# Reading a Mixed Surface: A Nanobody Against a Bacterial Pyrophosphatase

The site in this tutorial poses a chemical problem: it is several surfaces at once. Strands offer small greasy patches and exposed backbone, a neighboring helix carries acidic side chains, and a nearby loop adds a lysine. A binder must satisfy all of these together, with loops that are only a few residues long.

The target is dTTP/UTP pyrophosphatase from Bacteria, and the binder is a nanobody. All structures and outcomes here are computed, not measured: each effect is read from a structure prediction model's score for the interface, and no experiment has confirmed any of them.

Target sequence: MNLDKTIILASNSPRRKELLTNLGIPFEVRLKEVDESYSPELVKAEVAEYLAAHKATAYQEDLQPNEVLITADTIVCLDDKVLNKPYDHAEATRMLTHLSGRSHEVYTGVCLMSTEKSLVFHDVTTVHFRELSRDEIDYYINNYKPFDKAGSYGAQDWLGMVGIERIEGSYFNVMGLPVHRLYEELLSF

Starting nanobody sequence: QVQLQESGGGLVQAGGSLRLSCAASGSGIRRYIIGWYRQAPGKEREQVAGIYLGVLTAYADSVKGRFTISRDNDTVYLQMNSLKPEDTAVYYCAALKPNLLEIGQEYDYWGQGTQVTVSS

In silico complex, binder last:
Amino acid sequence: MNLDKTIILASNSPRRKELLTNLGIPFEVRLKEVDESYSPELVKAEVAEYLAAHKATAYQEDLQPNEVLITADTIVCLDDKVLNKPYDHAEATRMLTHLSGRSHEVYTGVCLMSTEKSLVFHDVTTVHFRELSRDEIDYYINNYKPFDKAGSYGAQDWLGMVGIERIEGSYFNVMGLPVHRLYEELLSF
Amino acid sequence: QVQLQESGGGLVQAGGSLRLSCAASGSGIRRYIIGWYRQAPGKEREQVAGIYLGVLTAYADSVKGRFTISRDNDTVYLQMNSLKPEDTAVYYCAALKPNLLEIGQEYDYWGQGTQVTVSS
């Protein structure tokens, strides 16, 4: 892919870096601290889109005319409740127990920003877990330590391999970027 | 279904300030881009500011550093500082559903406008 622009990824996520690399997009990483609070009235896609947009505002004054910033935020929703990153083993166990045998939604919000314009979009993927045993949950948490992941799991690791029965939507959206939509939007941005 | 009502216009001396309000209502109004336009006598409407998701903002070059757009719940504000006679215009609140924020877009819904007059 040949974009006549300098792409800035505002994420330290190894998964997002891998996804952009695999698209064949040269990019630089630029990081800033950003407040991740949001209004409690926001739900589902609104949360993801707001967080991506809010993150982007921290970089706005530093952008150069040929730069395109990419921010993203991924959330896991069970029913109407956002599942954050677990603080400890006990919380991770509770989250995976609640996800077990059920379906949930993963939303990733993305903001593209240049000095002239800003674009916000999201994607949603439904993930269906089979029933997970307590031993499987304990094994996963002890060996994979998913404390840096919303909902206490990653679709690309062991739990995704053994626990996910079906995915409706983009697998890559669950990894952290809806790359099919991102690719299309970068070409026209 | 989208309704926009401006308020806060008036007469002010050069160098002064005014704060315009836009009460916005309608299903899904929080996902709309809300913009402020103005139209001086004998001139075409021009967009001066826009806000999206309460945090993304854009400004026309003529007002950067002097005007600030913000949102509190369903009300969008335009704080206008260091006003000049050239800012005299009818100011309109407008709403647009697409997901791109850029100055000069065409907007789908419009308020009735509020007069701002800046005297020497």

Numbering runs sequentially along each chain. In the starting model, the binder's CDR1 places Arg30 and Arg31 in salt bridges with the target's Glu41 and Glu49. CDR2 lays Tyr52, Leu53, Val55 and Leu56 over the helix and strands. CDR3 runs along the target's Lys117 to Val120. The starting design is the first current lead.

## 1. Gly28 to Asn, Tyr52 to Leu, Asn99 to Gly

Q: In the start, Gly28 has no steady target contact and Tyr52 packs against the target's Val120. Asn99 packs on target Leu119 and Val120, and hydrogen-bonds to Val120 through both its backbone and its side chain. What happens when all three change?

A: The mutant is predicted to boost binding, and its three edits carry forward. Leu52 still packs on Val120, and Gly99 keeps the backbone hydrogen bond while losing the side-chain one. Asn28 makes only a fleeting contact with target Glu46. Elsewhere, Arg31 gains a hydrogen bond to target His122 and Leu56 lets go of Ser118. Aliphatic Leu probably suits Val120 well, but the three edits cannot be separated.

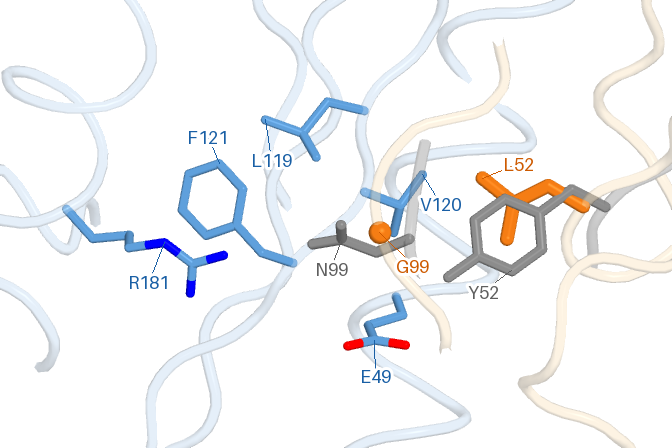
Asn99 to Gly and Tyr52 to Leu near target Leu119 and Val120, with old side chains gray, new ones orange and target residues blue. In every panel, a dashed line is a polar contact in that particular model; the description keeps to bonds found in a majority of the models.

## 2. Ile34 to Leu, Leu52 to Trp, Gly99 to Arg

Q: Ile34 touches nothing on the target. In the current lead, Leu52 packs on target Val120 and Gly99 holds its backbone hydrogen bond to the same residue. How does the interface respond to two much larger side chains and one subtle swap?

A: The mutant is predicted to bind far more weakly, so the current lead stands. The model finds no reliable placement, which leaves no new contacts to read. The added bulk at 52 and 99 is a likely cause, though the edits came together.

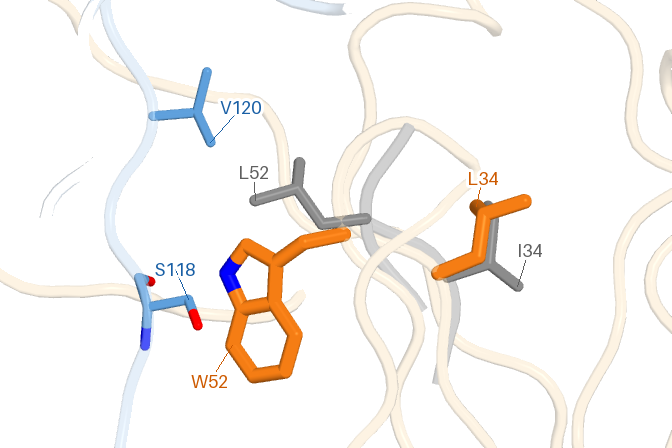
Leu52 to Trp and Ile34 to Leu, laid onto the earlier design's pose, with target Ser118 and Val120.

## 3. Arg30 to His, Leu52 to Arg, Gly99 to Met

Q: Arg30 now forms a salt bridge with the target's Glu46, while Leu52 and Gly99 both meet Val120 as before. What follows from a weaker base at 30, a charge at 52 and a long hydrophobic chain at 99?

A: This mutant underperforms in silico by a wide margin, and the current lead is unchanged. Again the binder has no dependable pose. Placing a charged Arg where Leu met Val120 is a plausible problem, but no single edit can be blamed.

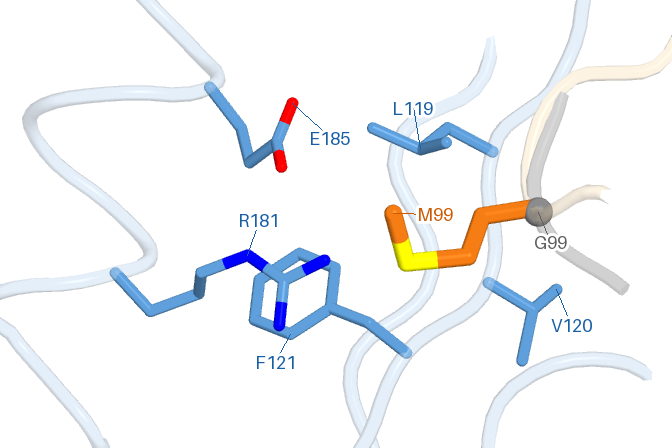
Gly99 to Met near target Leu119, Val120 and Phe121.

## 4. Ile34 to Leu, Glu102 to Arg

Q: Ile34 has no steady target contact, and Glu102 packs against the target's Lys117. What does reversing the charge at 102 do, alongside the swap at 34?

A: Affinity is expected to be enhanced, and both edits join the current lead. Arg102 still packs on Lys117, and Leu34 still touches nothing. Leu56 gains contact with target Cys111, while Arg31 loses its hydrogen bond to His122. The contacts do not explain the gain: on charge alone, Arg beside Lys should be the poorer match.

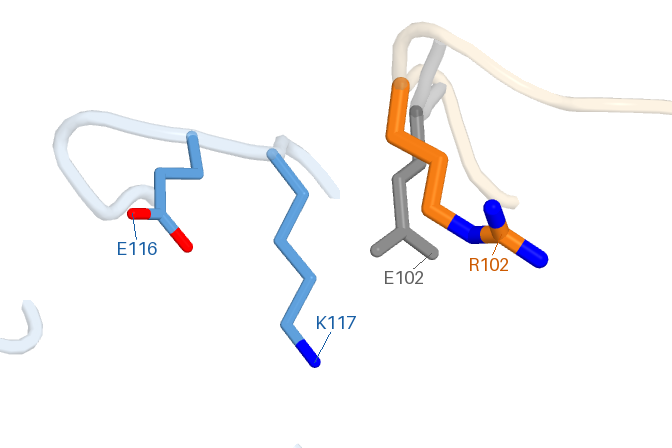
Glu102 to Arg with target Glu116 and Lys117.

## 5. Leu100 to Met, Arg102 to Pro

Q: Leu100 packs on the target's Lys117 and Leu119, and Arg102 also lies against Lys117. Can this stretch of CDR3 take Met and Pro instead?

A: The mutant is expected to reduce affinity severely, so neither edit is kept. No trustworthy pose emerges. Met is hydrophobic like Leu, which makes the loss of Arg's long chain the more drastic change, but the pair leaves the cause open.

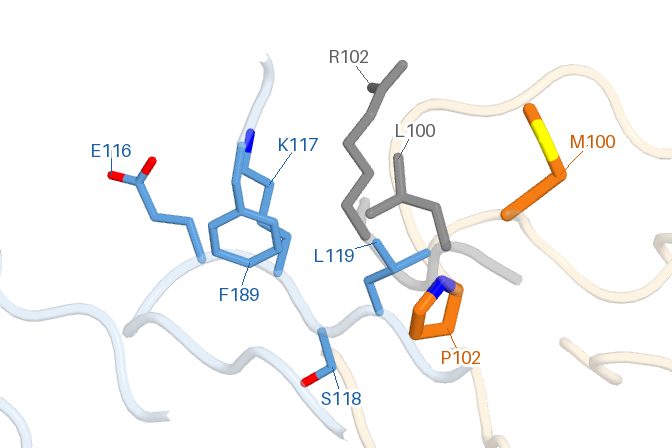
Leu100 to Met and Arg102 to Pro, laid onto the earlier design's pose, near target Lys117 and Leu119.

## 6. Asn28 to Gly, Gly99 to Arg

Q: Asn28 has no steady contact in the current lead, and Gly99 makes its backbone hydrogen bond to target Val120. What happens when 28 returns to its starting residue and 99 gains a long, charged side chain?

A: Binding is predicted to diminish greatly, and the current lead holds. Gly28 is as idle as Asn28 was. Arg99 only grazes target Ser118, Leu119 and Val120, and the backbone hydrogen bond is gone. Arg's size probably fits poorly against this strand.

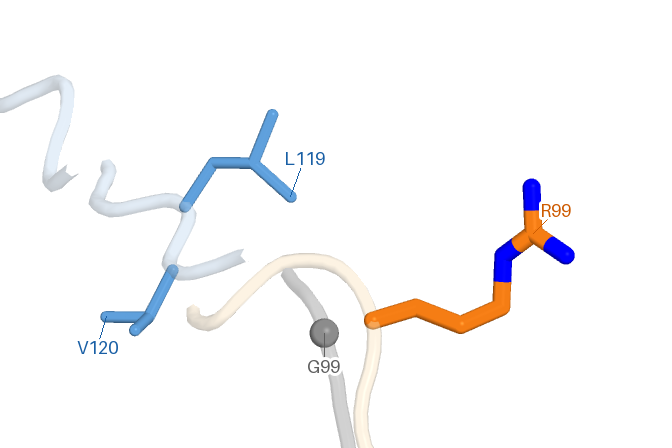
Gly99 to Arg beside target Leu119 and Val120.

## 7. Leu100 to Met, Leu101 to Asn

Q: Leu100 packs on target Lys117 and Leu119. Its neighbor Leu101 contributes a backbone hydrogen bond with target Ser118. Does the loop tolerate a new side chain at each position?

A: In silico, the mutant falls far behind the current lead, which remains in place. The model gives no confident view of the complex. The earlier contacts do not settle why, since Leu101 is seen bonding through its backbone rather than its side chain.

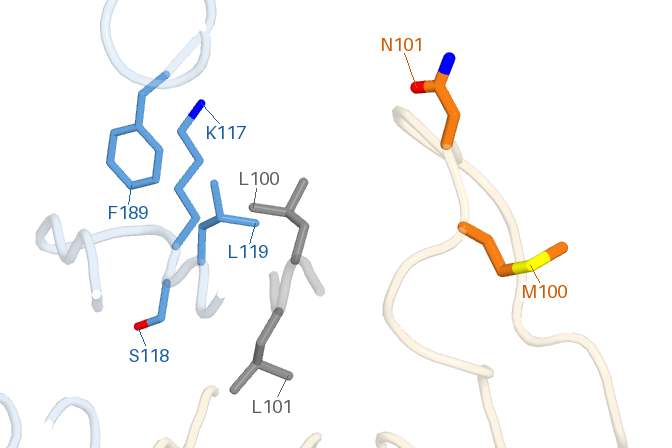
Leu100 to Met and Leu101 to Asn, laid onto the earlier design's pose, with target Lys117, Ser118 and Leu119.

## 8. Arg30 to Tyr, Gly99 to Pro

Q: Arg30 is salt-bridged to the target's Glu46, and Gly99 is hydrogen-bonded through its backbone to Val120. What does an aromatic ring at 30 do, paired with proline at 99?

A: The mutant is predicted to bind much more weakly, and the current lead does not move. Yet the contacts look respectable: Tyr30 packs on target Leu42 and Glu46, while Pro99 packs on Leu119 and keeps the backbone hydrogen bond. Losing the charge pairing with Glu46 may contribute, but the size of the drop is not explained.

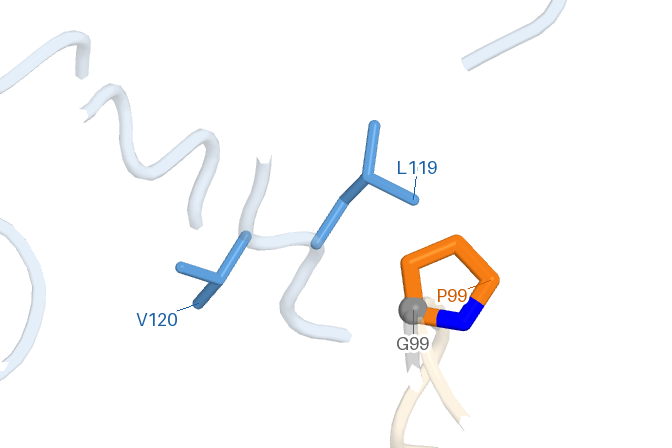
Gly99 to Pro beside target Leu119 and Val120.

## 9. Thr57 to Tyr, Leu100 to Trp

Q: The binder's Thr57 only brushes the target's Gln60, and Leu100 packs on Lys117 and Leu119. What do two large aromatic residues bring?

A: The mutant underperforms in silico, plainly though not drastically, and the current lead stays. Tyr57 still only brushes Gln60. Trp100 reaches more of the target: Leu112, Lys117, Ser118, Leu119 and Phe189. Meanwhile Leu56 loses Cys111, Gly99 loses its hydrogen bond to Val120, and Arg102 sits close to like-charged Lys117. Trp's size probably displaces its neighbors, so new contacts come at the expense of old ones.

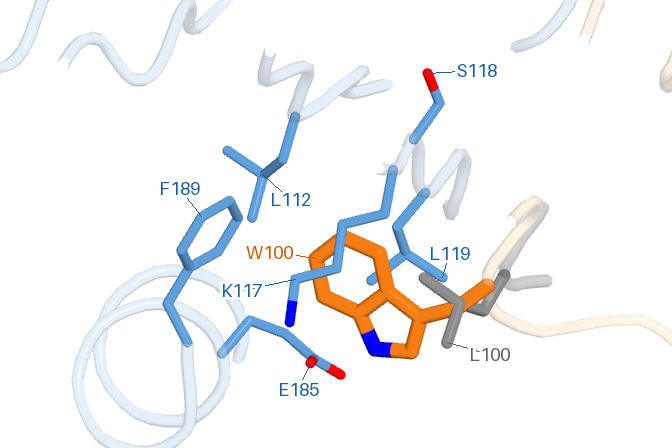
Leu100 to Trp among target Leu112, Lys117, Leu119 and Phe189.

## 10. Arg31 to Lys, Leu100 to Ile

Q: Arg31 packs on target Glu46 and forms a salt bridge with Glu49. Leu100 keeps its place on Lys117 and Leu119. How much depends on the exact side chain at each position?

A: Predicted binding is essentially unchanged, so the current lead is retained. Lys31 makes no steady contact, while Ile100 packs on the same two residues as Leu. Leu52 loses Val120 and Gly99 loses its backbone hydrogen bond. Ile's similar size and hydrophobicity likely make it an acceptable stand-in.

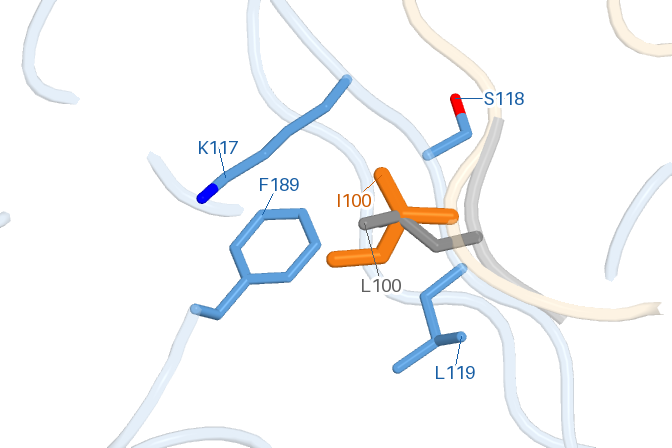
Leu100 to Ile near target Lys117, Leu119 and Phe189.

## 11. Arg30 to Lys, Leu56 to Glu

Q: Arg30 pairs with the target's Glu46, and Leu56 packs on Ala53 and Cys111. What if 30 keeps its positive charge but 56 becomes negative?

A: Affinity is expected to drop steeply, and the current lead is kept. The interface can no longer be modelled with confidence. The likelier culprit is Glu56, a charge set among largely nonpolar neighbors, although Lys30 is not cleared.

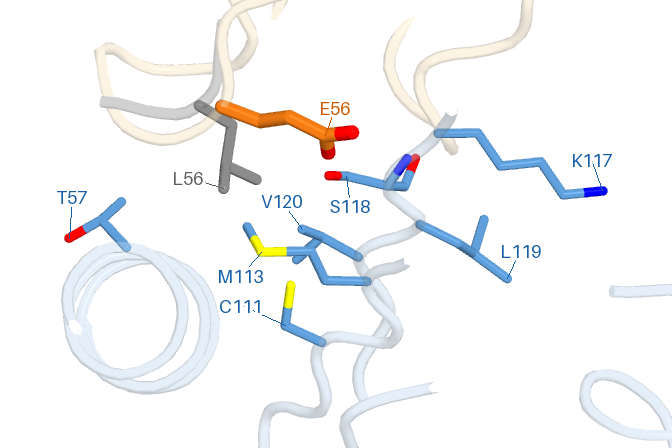
Leu56 to Glu, laid onto the earlier design's pose, near target Cys111, Met113 and Ser118.

## 12. Leu53 to His, Leu56 to Val, Leu100 to Gly

Q: Leu53 packs on target Glu49 and Val120, Leu56 on Ala53 and Cys111, and Leu100 on Lys117 and Leu119. What remains when all three leucines are replaced?

A: The mutant is predicted to bind far more weakly, leaving the current lead as it was. No firm pose survives to show new contacts. Together the edits remove much hydrophobic surface, which is a reasonable explanation, but they do not reveal which leucine matters most.

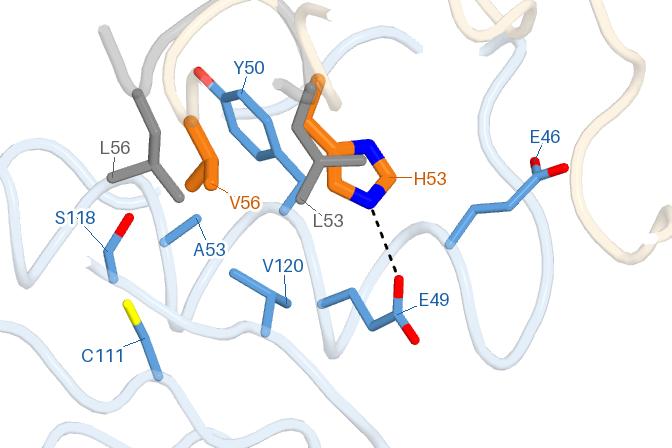
Leu56 to Val and Leu53 to His near target Glu49, Ala53, Cys111 and Val120.

## 13. Gly99 to Ser, Arg102 to Gln

Q: Gly99 offers its backbone to target Val120, and Arg102 packs on Lys117. What do a small polar side chain at 99 and a neutral one at 102 change?

A: The mutant trails the current lead in silico by a large margin and is set aside. Ser99 makes only passing contact with target Ser118 and Leu119, without the hydrogen bond to Val120. Gln102 still packs on Lys117, Leu100 gains Phe189, and Leu56 loses Cys111. Even a small side chain at 99 may be unwelcome, though Gln102 shares the uncertainty.

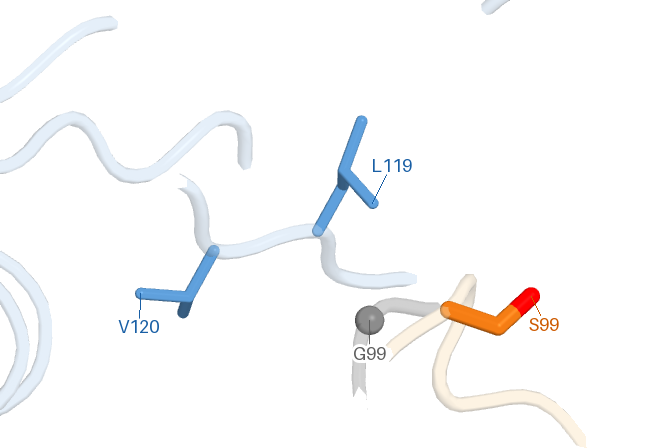
Gly99 to Ser beside target Leu119 and Val120.

## 14. Leu52 to Trp, Leu101 to Arg, Arg102 to Asp

Q: Leu52 packs on target Val120, Leu101 hydrogen-bonds through its backbone to Ser118, and Arg102 packs on Lys117. Can the interface absorb a bulky ring, a new positive charge and a reversed charge at once?

A: Binding is predicted to diminish heavily, and none of the edits is adopted. Asp102 could in principle suit Lys117, but the model yields no dependable pose in which to see it. The three edits cannot be told apart.

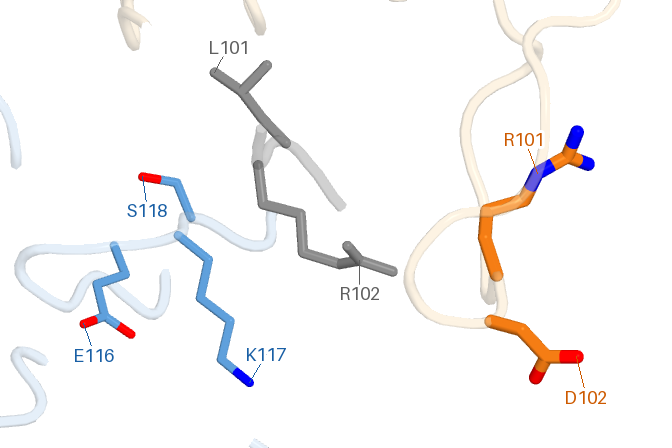
Leu101 to Arg and Arg102 to Asp, laid onto the earlier design's pose, with target Glu116, Lys117 and Ser118.

## 15. Arg31 to Lys, Pro98 to Ser

Q: Arg31 packs on target Glu46 and is salt-bridged to Glu49, while Pro98 has no steady contact. What is the effect of changing both?

A: The mutant outperforms the current lead in silico and replaces it, so Lys31 and Ser98 carry forward. Neither new residue touches the target steadily. The one listed gain is indirect: Leu56 now also packs on Ser118. That hardly accounts for an improvement that comes with a lost salt bridge, so the cause stays open.

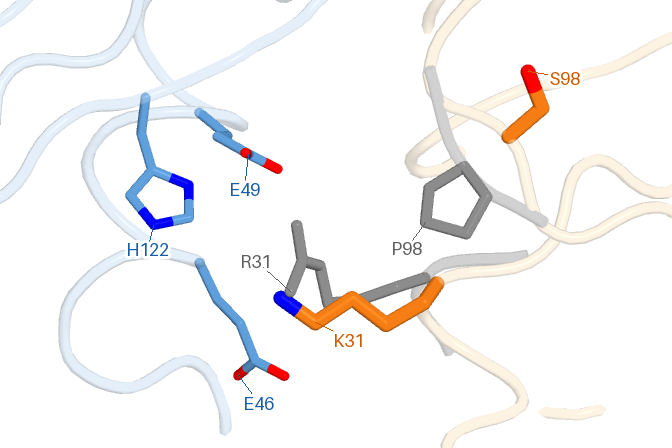
Arg31 to Lys and Pro98 to Ser, with target Glu46, Glu49 and His122.

## 16. Leu52 to Glu, Leu56 to Val, Arg102 to Gln

Q: In the new lead, Leu52 packs on target Val120, Leu56 on Ala53, Cys111 and Ser118, and Arg102 on Lys117. What happens with a charge at 52, a shorter chain at 56 and a neutral one at 102?

A: The mutant is expected to reduce affinity greatly, and the current lead survives. Glu52 still packs on Val120, Val56 on Ala53 and Met113, and Gln102 on Lys117. Leu100 gains Phe189, but Gly99 loses its backbone hydrogen bond. A charged Glu against nonpolar Val120 is a likely liability, with the other edits possibly adding to it.

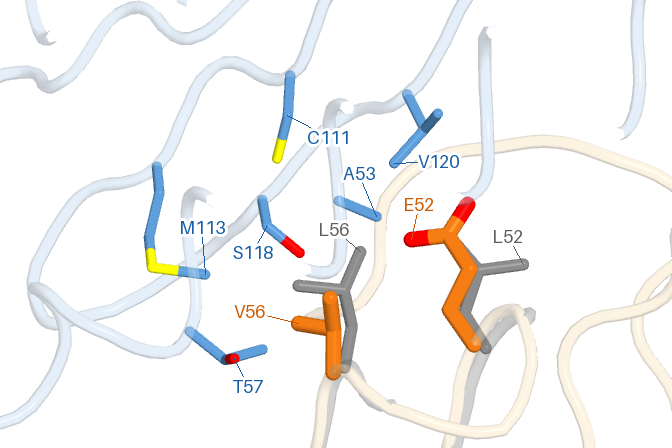
Leu56 to Val and Leu52 to Glu near target Ala53, Met113 and Val120.

## 17. Gly54 to Glu, Arg102 to Glu

Q: Gly54 touches nothing on the target, and Arg102 packs on Lys117. What does a negative charge at each position do?

A: Predicted affinity barely differs, and the current lead is not replaced. Glu54 remains free of contacts, and Glu102 packs on Lys117 just as Arg does. Both long side chains can evidently lie along Lys117 in the model, so charge may matter little here.

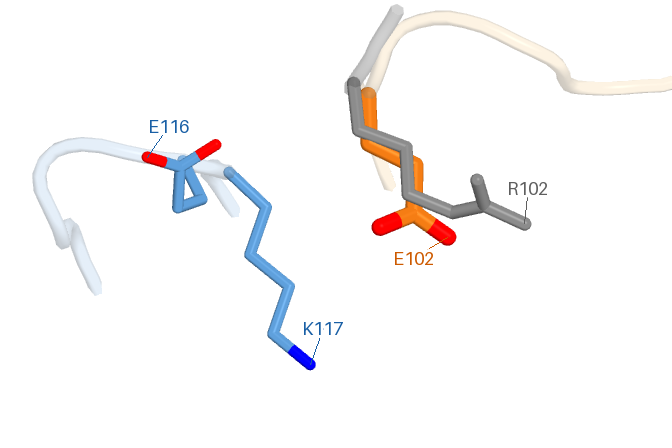
Arg102 to Glu with target Glu116 and Lys117.

## 18. Arg30 to His, Leu56 to Ile

Q: Arg30 holds a salt bridge with the target's Glu46, and Leu56 packs on Ala53, Cys111 and Ser118. Can close relatives do the same work?

A: The mutant is predicted to bind about as well as the current lead, which keeps its place. His30 hydrogen-bonds to Glu46, and Ile56 packs on Ala53, Met113 and Ser118. Ile is as hydrophobic as Leu and similar in size, which probably explains why 56 accepts it.

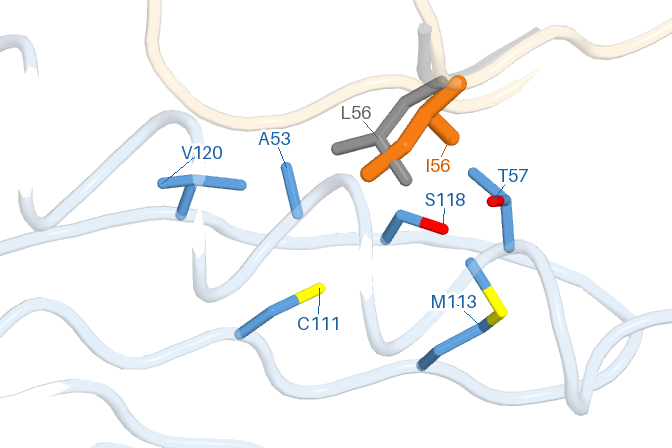
Leu56 to Ile among target Ala53, Cys111, Met113 and Ser118.

## The overall best

The best design is the mutant from section 15. It differs from the start by Gly28 to Asn, Arg31 to Lys, Ile34 to Leu, Tyr52 to Leu, Pro98 to Ser, Asn99 to Gly and Glu102 to Arg, and it is predicted to bind far more tightly than the start.

Final nanobody sequence: QVQLQESGGGLVQAGGSLRLSCAASGSNIRKYILGWYRQAPGKEREQVAGILLGVLTAYADSVKGRFTISRDNDTVYLQMNSLKPEDTAVYYCAALKSGLLRIGQEYDYWGQGTQVTVSS

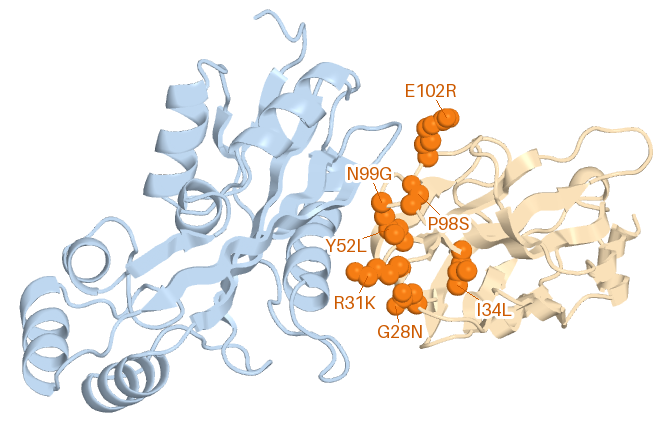
The whole final complex, with the target pale blue, the binder pale orange and the side chains that differ from the start as orange spheres.

## What this target wants from a binder

The predictions favor a hydrophobic CDR2. Leu52 faces target Val120, and every mutant that puts Trp, Arg or Glu there does much worse, always alongside other edits. At 56, Leu or Ile suits the patch around Ala53 and Ser118. Glu and Val appear only in mutants that fail badly in silico, so their own effects are unproven. Leu53 and Val55 also pack here; 53 is tested once, in a group, and 55 never.

In CDR3, the predictions favor Gly99. Arg, Met, Pro and Ser all accompany large losses, though never alone. Its backbone hydrogen bond to Val120 is not the whole story, because one mutant loses it at no predicted cost and another keeps it yet does badly. Position 100 wants a mid-sized aliphatic residue, Leu or Ile; Trp gains contacts but comes with a weaker prediction. Leu101 is best left alone, since both mutants that change it collapse. At 102, Arg and Glu look interchangeable in the final background, while Pro, Gln and Asp appear only in poor company.

In CDR1, position 30 favors a partner for target Glu46, with Arg or His both workable. Position 31 accepts Lys despite the lost salt bridge. The edits at 28, 34 and 98 lack steady contacts, so their contributions remain unknown.

Above all, avoid charge against Val120 and bulk at 99, and do not judge a mutant by its contacts alone.